The starting design is a nanobody (VHH) directed at a putative single-stranded DNA binding protein from Caulacanthus, or possibly one domain of it. All structures and binding effects described here are model predictions, and experiments might show something different.

Target sequence: MNVFIVTCKIISQPRLLRYKKKPLTTVIVLLYNNKTDKPLYHVTASARGKLGAELFHLYKQGDLVIVEGTIEIKKEKIYLNSSYPKNVKTINLKIITIHPTHHILEFKT

Starting nanobody: DVQLVESGGGLVQPGGSLRLSCAYSGSISSIWAMDWYRQAPGKERELVAGIDISRANNADSTNYADSVKGRFTISRDSAKNTVYLQMNSLKPEDTAVYYCNALTYTDEGDYDYWGQGTQVTVSS

The predicted pose of the binder on its target:
Amino acid sequence: MNVFIVTCKIISQPRLLRYKKKPLTTVIVLLYNNKTDKPLYHVTASARGKLGAELFHLYKQGDLVIVEGTIEIKKEKIYLNSSYPKNVKTINLKIITIHPTHHILEFKT
Amino acid sequence: DVQLVESGGGLVQPGGSLRLSCAYSGSISSIWAMDWYRQAPGKERELVAGIDISRANNADSTNYADSVKGRFTISRDSAKNTVYLQMNSLKPEDTAVYYCNALTYTDEGDYDYWGQGTQVTVSS
Repeated sequence: MNVFIVTCKIISQPRLLRYKKKPLTTVIVLLYNNKTDKPLYHVTASARGKLGAELFHLYKQGDLVIVEGTIEIKKEKIYLNSSYPKNVKTINLKIITIHPTHHILEFKT
Repeated sequence: DVQLVESGGGLVQPGGSLRLSCAYSGSISSIWAMDWYRQAPGKERELVAGIDISRANNADSTNYADSVKGRFTISRDSAKNTVYLQMNSLKPEDTAVYYCNALTYTDEGDYDYWGQGTQVTVSS
């Protein structure tokens, strides 16, 4: 299991699901290329339990965050032009920890 | 600890309306959801409506039991630390004690907090 620490931007509204009164929250994030600071991938990121509650409760679309988590890469077929499916890779990020990037430095405001 | 105080229950005719309030206080920063439950005599307590709370300017997310969809509306006033249950088109089957429930998550695990309940009676 590879654990990564990455900077990413939350680009969707957090969505909370309840299962047996336990939260699971998902968002779509942009991962950044460390060499260029350009966005590299759109991924679904998820968090469970206390962290899932915090993700829904405290974070919003537009937030820039540092995430520790595990990355899964899945191959999927998509039909862009109906006749020829393309194989694409999708990235799923399971969050272990999340930290805001700017609120600590700007806490005084 | 979280304290919950329900109010707004009472006696109402079929087809009438009531608004229940649940004021919450104490260690409220860990509340991620607020629910209304009800319990009729001789029945199990059942979920009526729930609201998932965002403090980050996202819209709160709501959910309802099938038996109350379209008649009941859950809402929150964060400035007053209060969750409401607007109950319209009331039926005798809605007669129950209504309980407010707060869901919290801490480093030590999940906690549920409950109010004492408020009686709703729909006369028939």

Numbering runs sequentially along each chain, without an antibody scheme. The nanobody meets the target with all three complementarity-determining regions (CDRs). In CDR1, Trp32 lies against target Leu16, Arg18, Lys21, Lys22, Pro23 and Ala53. Binder Asp35 and Asp52 form salt bridges with target Arg18, and CDR2 continues along the target stretch from Phe56 to Lys60. In CDR3, Tyr105 rests on target Lys50, while Asp107, Asp110 and Asp112 pair with target Lys50, Lys22 and Lys21, respectively. Each candidate is made from, and compared with, the best design so far, called the baseline.

## Candidate 1: Trp32→Tyr and Arg55→Lys

With Trp32→Tyr in CDR1 and Arg55→Lys in CDR2, the nanobody is expected to be a much stronger binder. The smaller ring keeps target Leu16, Pro23 and Ala53, leaves Arg18, Lys21 and Lys22, and gains His57. Binder Ala33 now meets target Arg18. The lysine retains the backbone hydrogen bond to target His57, loses arginine's additional bond to it, and reaches Leu58. Tyrosine may fit this largely nonpolar patch better, although neither mutation can be credited alone. Both enter the baseline.

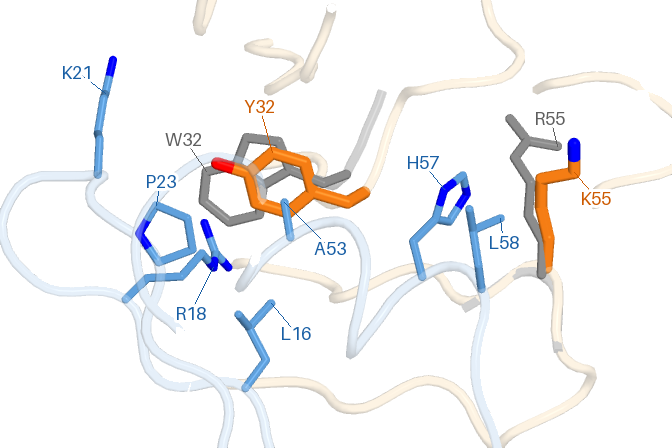
Trp32→Tyr and Arg55→Lys near target Leu16, Pro23, His57 and Leu58, with old side chains gray, new ones orange and target residues blue. Only one of the repeated predictions is pictured each time, with dashes for its possible hydrogen bonds; the text follows the consensus of the predictions, so the two can differ.

## Candidate 2: Tyr32→Lys

Tyr32→Lys is predicted to weaken binding greatly. The tyrosine spans target Leu16, Pro23, Ala53 and His57, whereas the variant cannot be placed reliably on the target. A flexible, positive side chain is probably a poor substitute for a flat ring, particularly near target Arg18 and Lys21.

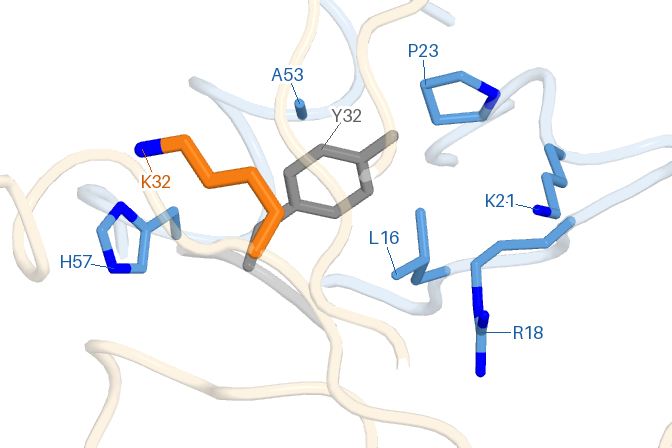
Tyr32→Lys laid onto the baseline pose, beside target Leu16, Arg18, Lys21 and His57.

## Candidate 3: Tyr32→Glu

The opposite charge, Tyr32→Glu, is also expected to give a far weaker binder. No dependable binding geometry emerges. Despite the basic target residues nearby, this position appears to need the ring's broad contact with target Leu16, Pro23 and Ala53, where a carboxylate would be costly to bury.

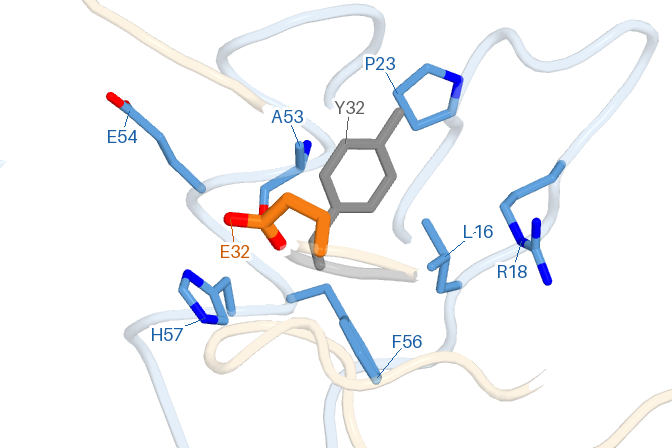
Tyr32→Glu superimposed on the baseline pose, with target Leu16, Arg18, Ala53 and Glu54.

## Candidate 4: Ala33→Glu

In CDR1, Ala33→Glu is predicted to weaken binding sharply. Alanine sits against target Arg18, so a new salt bridge might seem possible, but the variant's placement is uncertain. One interpretation is that a larger acid crowds an arginine already served by binder Asp35 and Asp52.

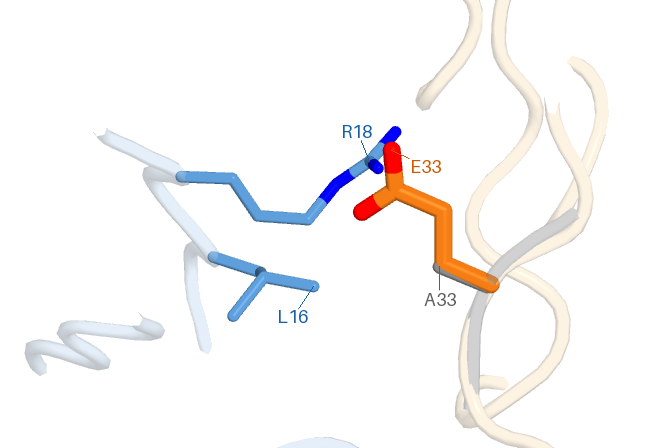
Ala33→Glu laid onto the baseline pose, next to target Leu16 and Arg18.

## Candidate 5: Ile31→Thr and Ala33→Pro

Combining Ile31→Thr and Ala33→Pro in CDR1 is expected to produce a much weaker binder. In the baseline, the isoleucine's backbone hydrogen-bonds to target His57 and the alanine touches target Arg18. The variant yields no trustworthy complex. Proline restricts the backbone and could distort the loop carrying binder Tyr32, but the threonine may also contribute.

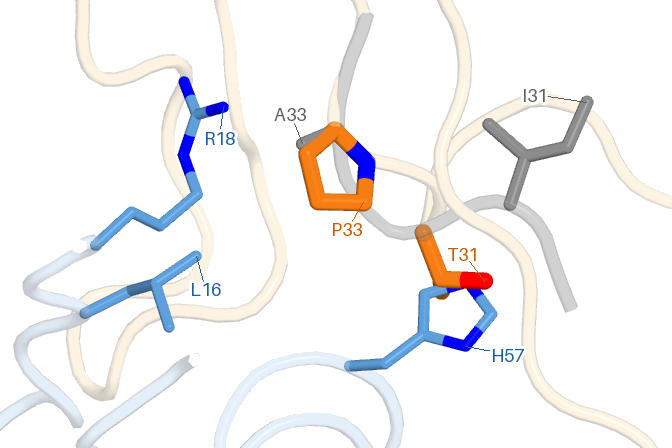
Ile31→Thr and Ala33→Pro overlaid on the baseline pose, with target Leu16, Arg18 and His57.

## Candidate 6: Ser54→Val and Asn101→Arg

Ser54→Val in CDR2 and Asn101→Arg in CDR3 are together predicted to weaken binding greatly. The serine lies against target Phe56 and hydrogen-bonds to the backbone of Phe56 and His57, while the asparagine only grazes target Lys21. The new contacts cannot be assigned. Valine lacks a hydroxyl and arginine brings positive charge toward a lysine, so either could be responsible.

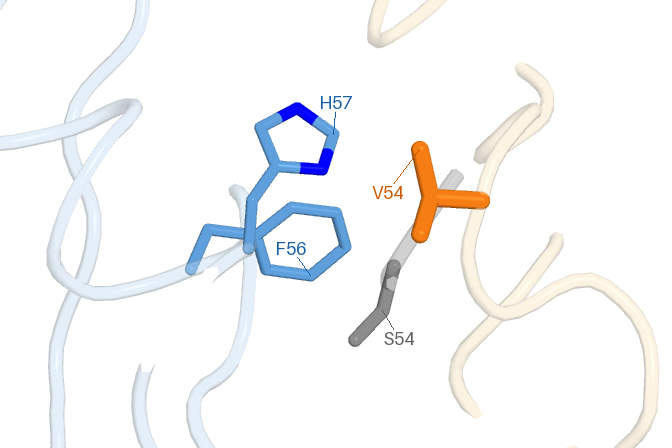
Ser54→Val beside target Phe56 and His57.

## Candidate 7: Tyr32→Trp and Ser54→Asn

The reversion Tyr32→Trp, paired with Ser54→Asn, is expected to make a far weaker binder. Both replaced residues contact target His57 in the baseline, and the variant has no well-defined position on the target. Tryptophan is accommodated in the starting design, which casts suspicion on the longer asparagine or on the combination.

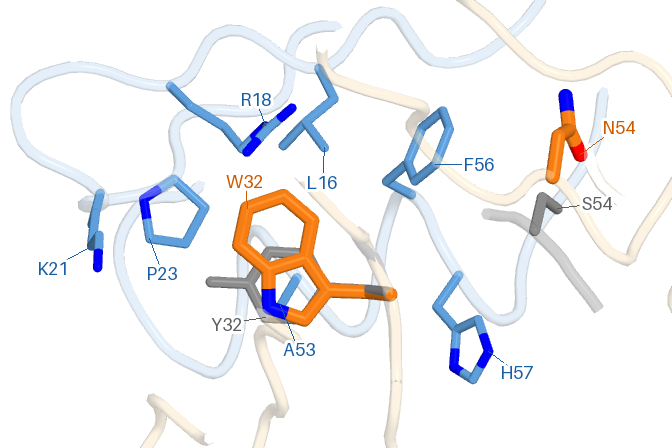
Tyr32→Trp and Ser54→Asn laid onto the baseline pose, among target Leu16, Pro23, Phe56 and His57.

## Candidate 8: Tyr105→Gln

In CDR3, Tyr105→Gln is predicted to weaken binding severely. The baseline tyrosine lies along a target helix, covering Lys50, Ala53, Glu54 and His57. With glutamine, the arrangement of the complex is unresolved. An amide can still form hydrogen bonds, but presumably cannot replace the ring's broad surface.

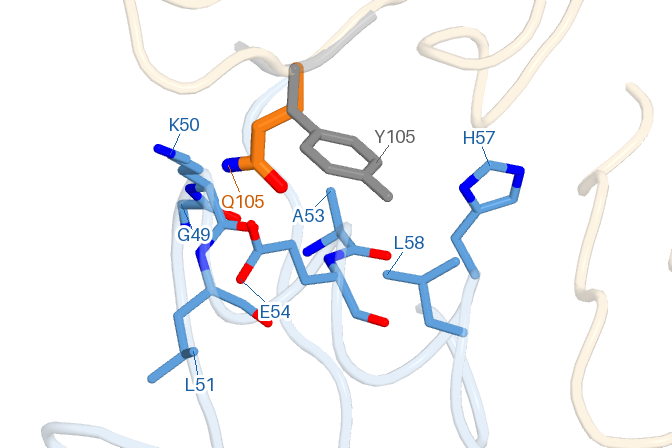
Tyr105→Gln superimposed on the baseline pose, along target Lys50, Ala53, Glu54 and His57.

## Candidate 9: Tyr105→Ser

The Tyr105→Ser candidate is likewise expected to be a much weaker binder. It too lacks a reliable placement. Serine keeps a hydroxyl but is too short to span target Lys50 to His57. Together with the glutamine result, this suggests that the position depends on aromatic bulk.

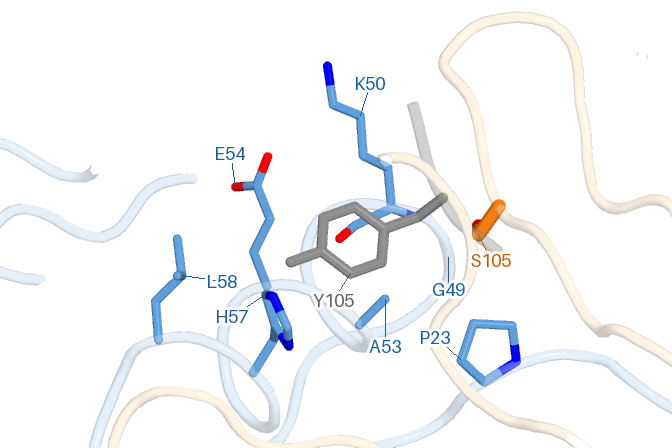
Tyr105→Ser with target Lys50, Ala53, Glu54 and His57.

## Candidate 10: Tyr32→Gln

Tyr32→Gln is predicted to weaken binding by a wide margin. No credible interface replaces the ring's contacts with target Leu16, Pro23, Ala53 and His57. Since glutamine is neutral, charge alone cannot explain the losses at this position, and the missing ring is the likelier common cause.

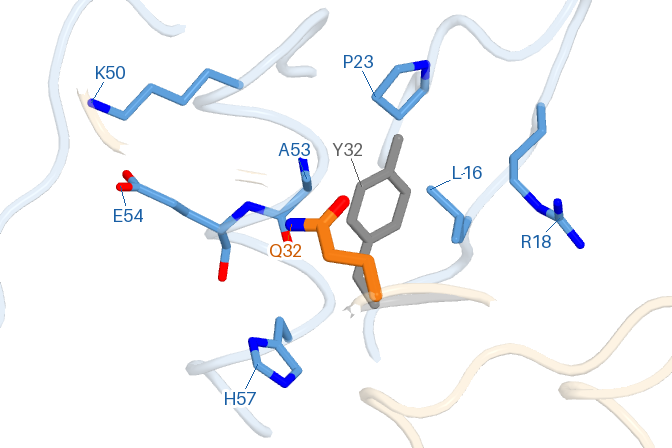
Tyr32→Gln overlaid on the baseline pose, near target Leu16, Pro23, Ala53 and His57.

## Candidate 11: Asp110→Thr

Asp110→Thr in CDR3 is predicted to strengthen binding greatly. Although the aspartate pairs with target Lys22 in the starting design, in the baseline it merely brushes Lys50. Threonine settles against target Pro23, Gly49 and Lys50, probably because a neutral side chain with a methyl group suits that surface better than an unpaired charge.

The gain comes despite losses in CDR2: binder Ser54 and Asn58 give up hydrogen bonds to the backbone of target Phe56 and Tyr59, respectively, and binder Ala56 leaves target Lys60. Thr110 joins Tyr32 and Lys55 in the baseline.

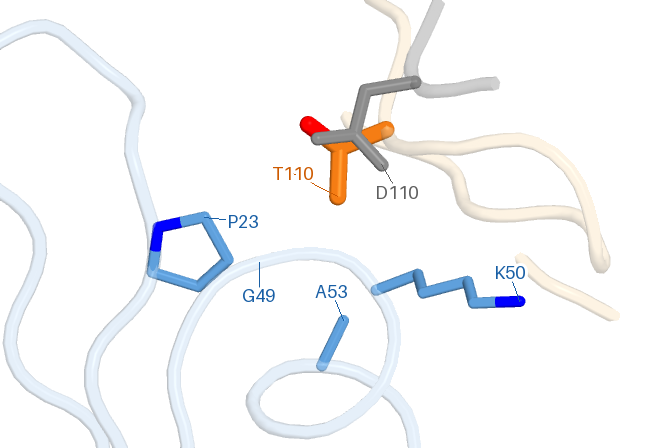
Asp110→Thr beside target Pro23, Gly49, Lys50 and Ala53.

## Candidate 12: Ile31→Thr and Asp52→Ser

With Ile31→Thr in CDR1 and Asp52→Ser in CDR2, the design is expected to be a weaker binder. Serine keeps target Phe56 but loses Leu16 and the salt bridge to Arg18. Binder positions 31 and 105 lose hydrogen bonds to target His57, and binder Tyr37 and Leu103 leave target Lys21. New backbone bonds from binder Ser29 and Ile53 to that histidine apparently do not compensate. The missing salt bridge is a plausible cause, though it is not tested alone.

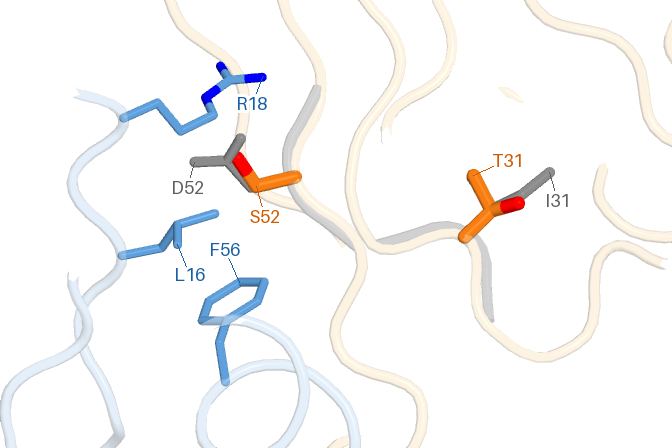
Ile31→Thr and Asp52→Ser with target Leu16, Arg18 and Phe56.

## Candidate 13: Tyr32→Leu and Asn101→Tyr

Pairing Tyr32→Leu with Asn101→Tyr is predicted to weaken binding sharply. Leucine retains target Ala53 and His57 but misses Leu16 and Pro23, and the new tyrosine finds no stable partner. Neighboring binder Ile31 and Ala33 also lose their hold on target His57 and Arg18, respectively. Hydrophobicity alone may be insufficient at binder position 32, although the second mutation clouds that inference.

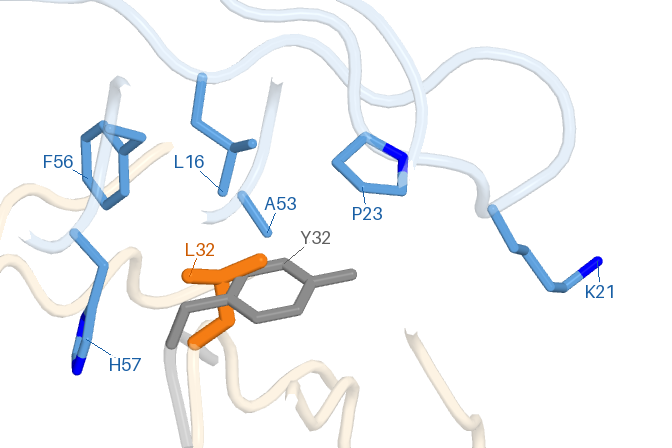
Tyr32→Leu among target Leu16, Pro23, Ala53 and His57.

## Candidate 14: Thr106→Tyr

Thr106→Tyr in CDR3 is expected to give a weaker binder. Both residues only skim target Lys50, so the ring adds little interface. Binder Ser54 gains hydrogen bonds to the backbone of target Phe56 and His57, but binder Thr110 loses target Pro23, which may reflect an unfavorable shift in CDR3.

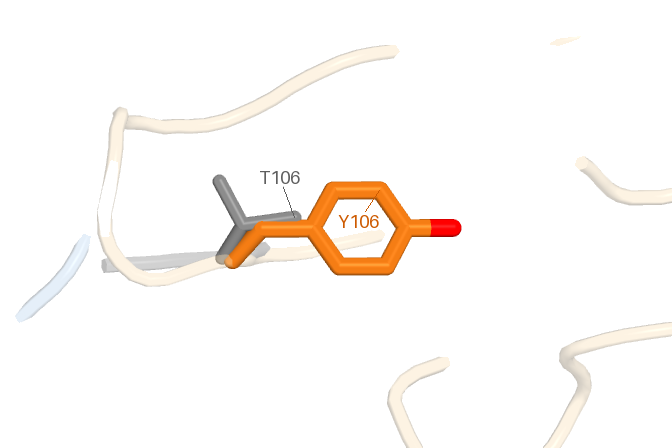
Thr106→Tyr, with no target residue close enough to be drawn.

## Candidate 15: Gly109→Met

Gly109→Met, also in CDR3, is predicted to weaken binding. Contact with target Lys50 remains marginal. Binder Ser54 gains the same bonds as in the preceding candidate, while framework Tyr37 loses target Lys21. These contacts do not clearly explain the result, though the loop may need glycine's conformational freedom.

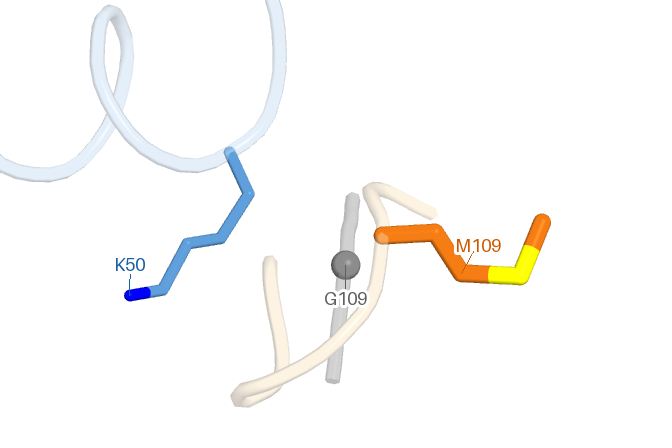
Gly109→Met near target Lys50.

## Candidate 16: Ser54→Thr

With Ser54→Thr, the nanobody is expected to be a far weaker binder. Serine rests on target Phe56, whereas threonine makes only glancing contact with Leu16. Binder Ala56 also leaves target Leu58, and binder Thr110 leaves target Lys50. The site seems so confined that an added methyl group disturbs the fit well beyond CDR2.

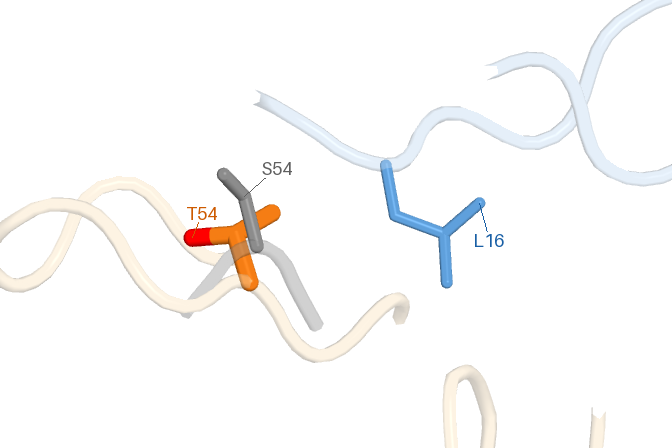
Ser54→Thr near target Leu16, with the baseline binder laid onto the new pose.

## Candidate 17: Gly109→Ile

Gly109→Ile is predicted to weaken binding greatly. Glycine's faint contact with target Lys50 disappears, and isoleucine makes no lasting replacement. Across CDR3, Leu103 loses target Arg18, Tyr105 its hydrogen bond to target His57, and Thr110 its contact with target Pro23. Branching next to the backbone may strain the loop more than methionine does.

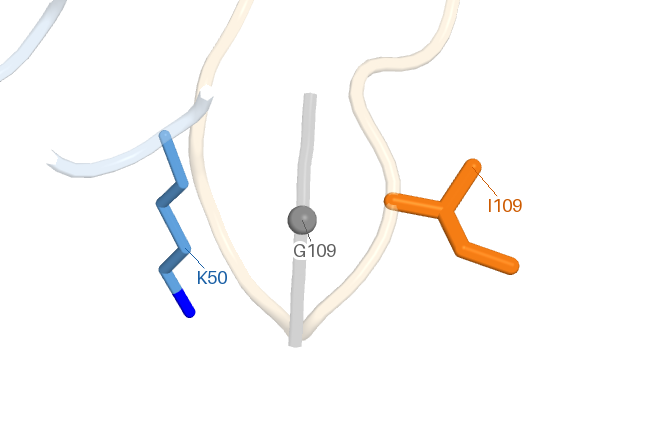
Gly109→Ile near target Lys50.

## Candidate 18: Tyr32→Phe and Ser54→Tyr

Together, Tyr32→Phe and Ser54→Tyr are expected to yield a much weaker binder. Phenylalanine preserves the old ring's partners. The new tyrosine keeps target Phe56, reaches Gln13 and Pro14, and hydrogen-bonds to the Pro14 backbone. Target Lys50 gains a salt bridge with binder Asp107 but loses binder Thr110. These contacts do not account for the loss. The Ser54→Thr result points toward bulk at position 54, but a role for the missing hydroxyl at position 32 cannot be excluded.

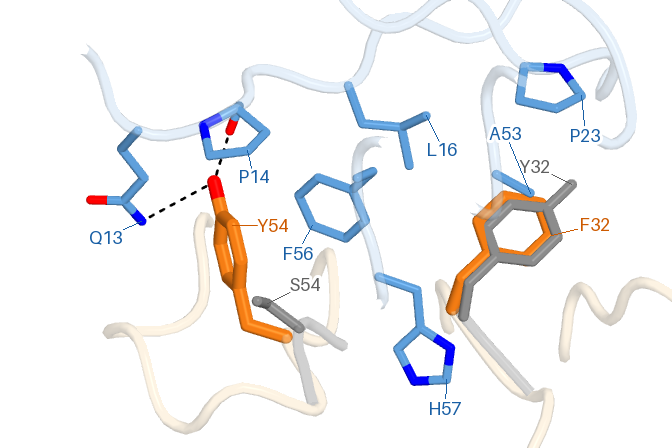
Tyr32→Phe and Ser54→Tyr with target Gln13, Pro14, Leu16, Phe56 and His57.

## The resulting design and its interface

The best design is candidate 11, which carries Trp32→Tyr, Arg55→Lys and Asp110→Thr and is expected to be a much stronger binder than the starting nanobody. Its interface is modeled with confidence.

Final nanobody: DVQLVESGGGLVQPGGSLRLSCAYSGSISSIYAMDWYRQAPGKERELVAGIDISKANNADSTNYADSVKGRFTISRDSAKNTVYLQMNSLKPEDTAVYYCNALTYTDEGTYDYWGQGTQVTVSS

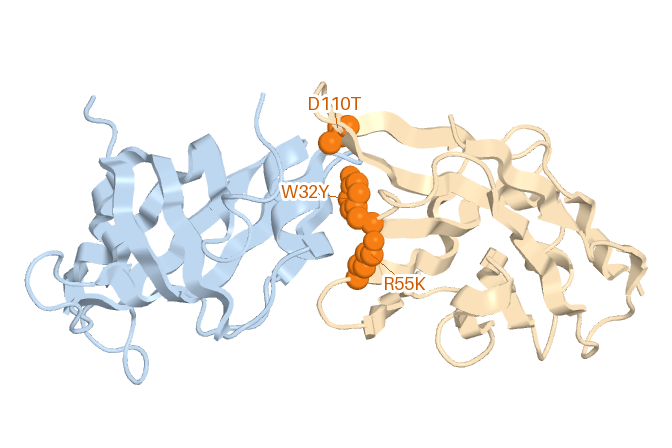
The final complex, with the target pale blue, the binder pale orange and side chains that differ from the start as orange spheres.

The predictions favor a binder with tyrosines at positions 32 and 105, the first spanning target Leu16, Pro23, Ala53 and His57, the second covering the helix from Lys50 to His57. Target His57 is further held by the backbone of binder Ile31, Lys55 and Ala56. Acids are favored where they have a partner, as binder Asp35 and Asp52 do in target Arg18, and binder Asp112 in target Lys21. At binder position 110, neutral threonine is preferred against target Pro23, Gly49 and Lys50.

The predictions disfavor replacing either tyrosine with a nonaromatic polar or charged residue, enlarging binder Ala33, Ser54 or Gly109, and adding a ring at position 106. They suggest that these small residues let the loops seat the larger side chains, and that extra contacts are worth little if they disturb that fit.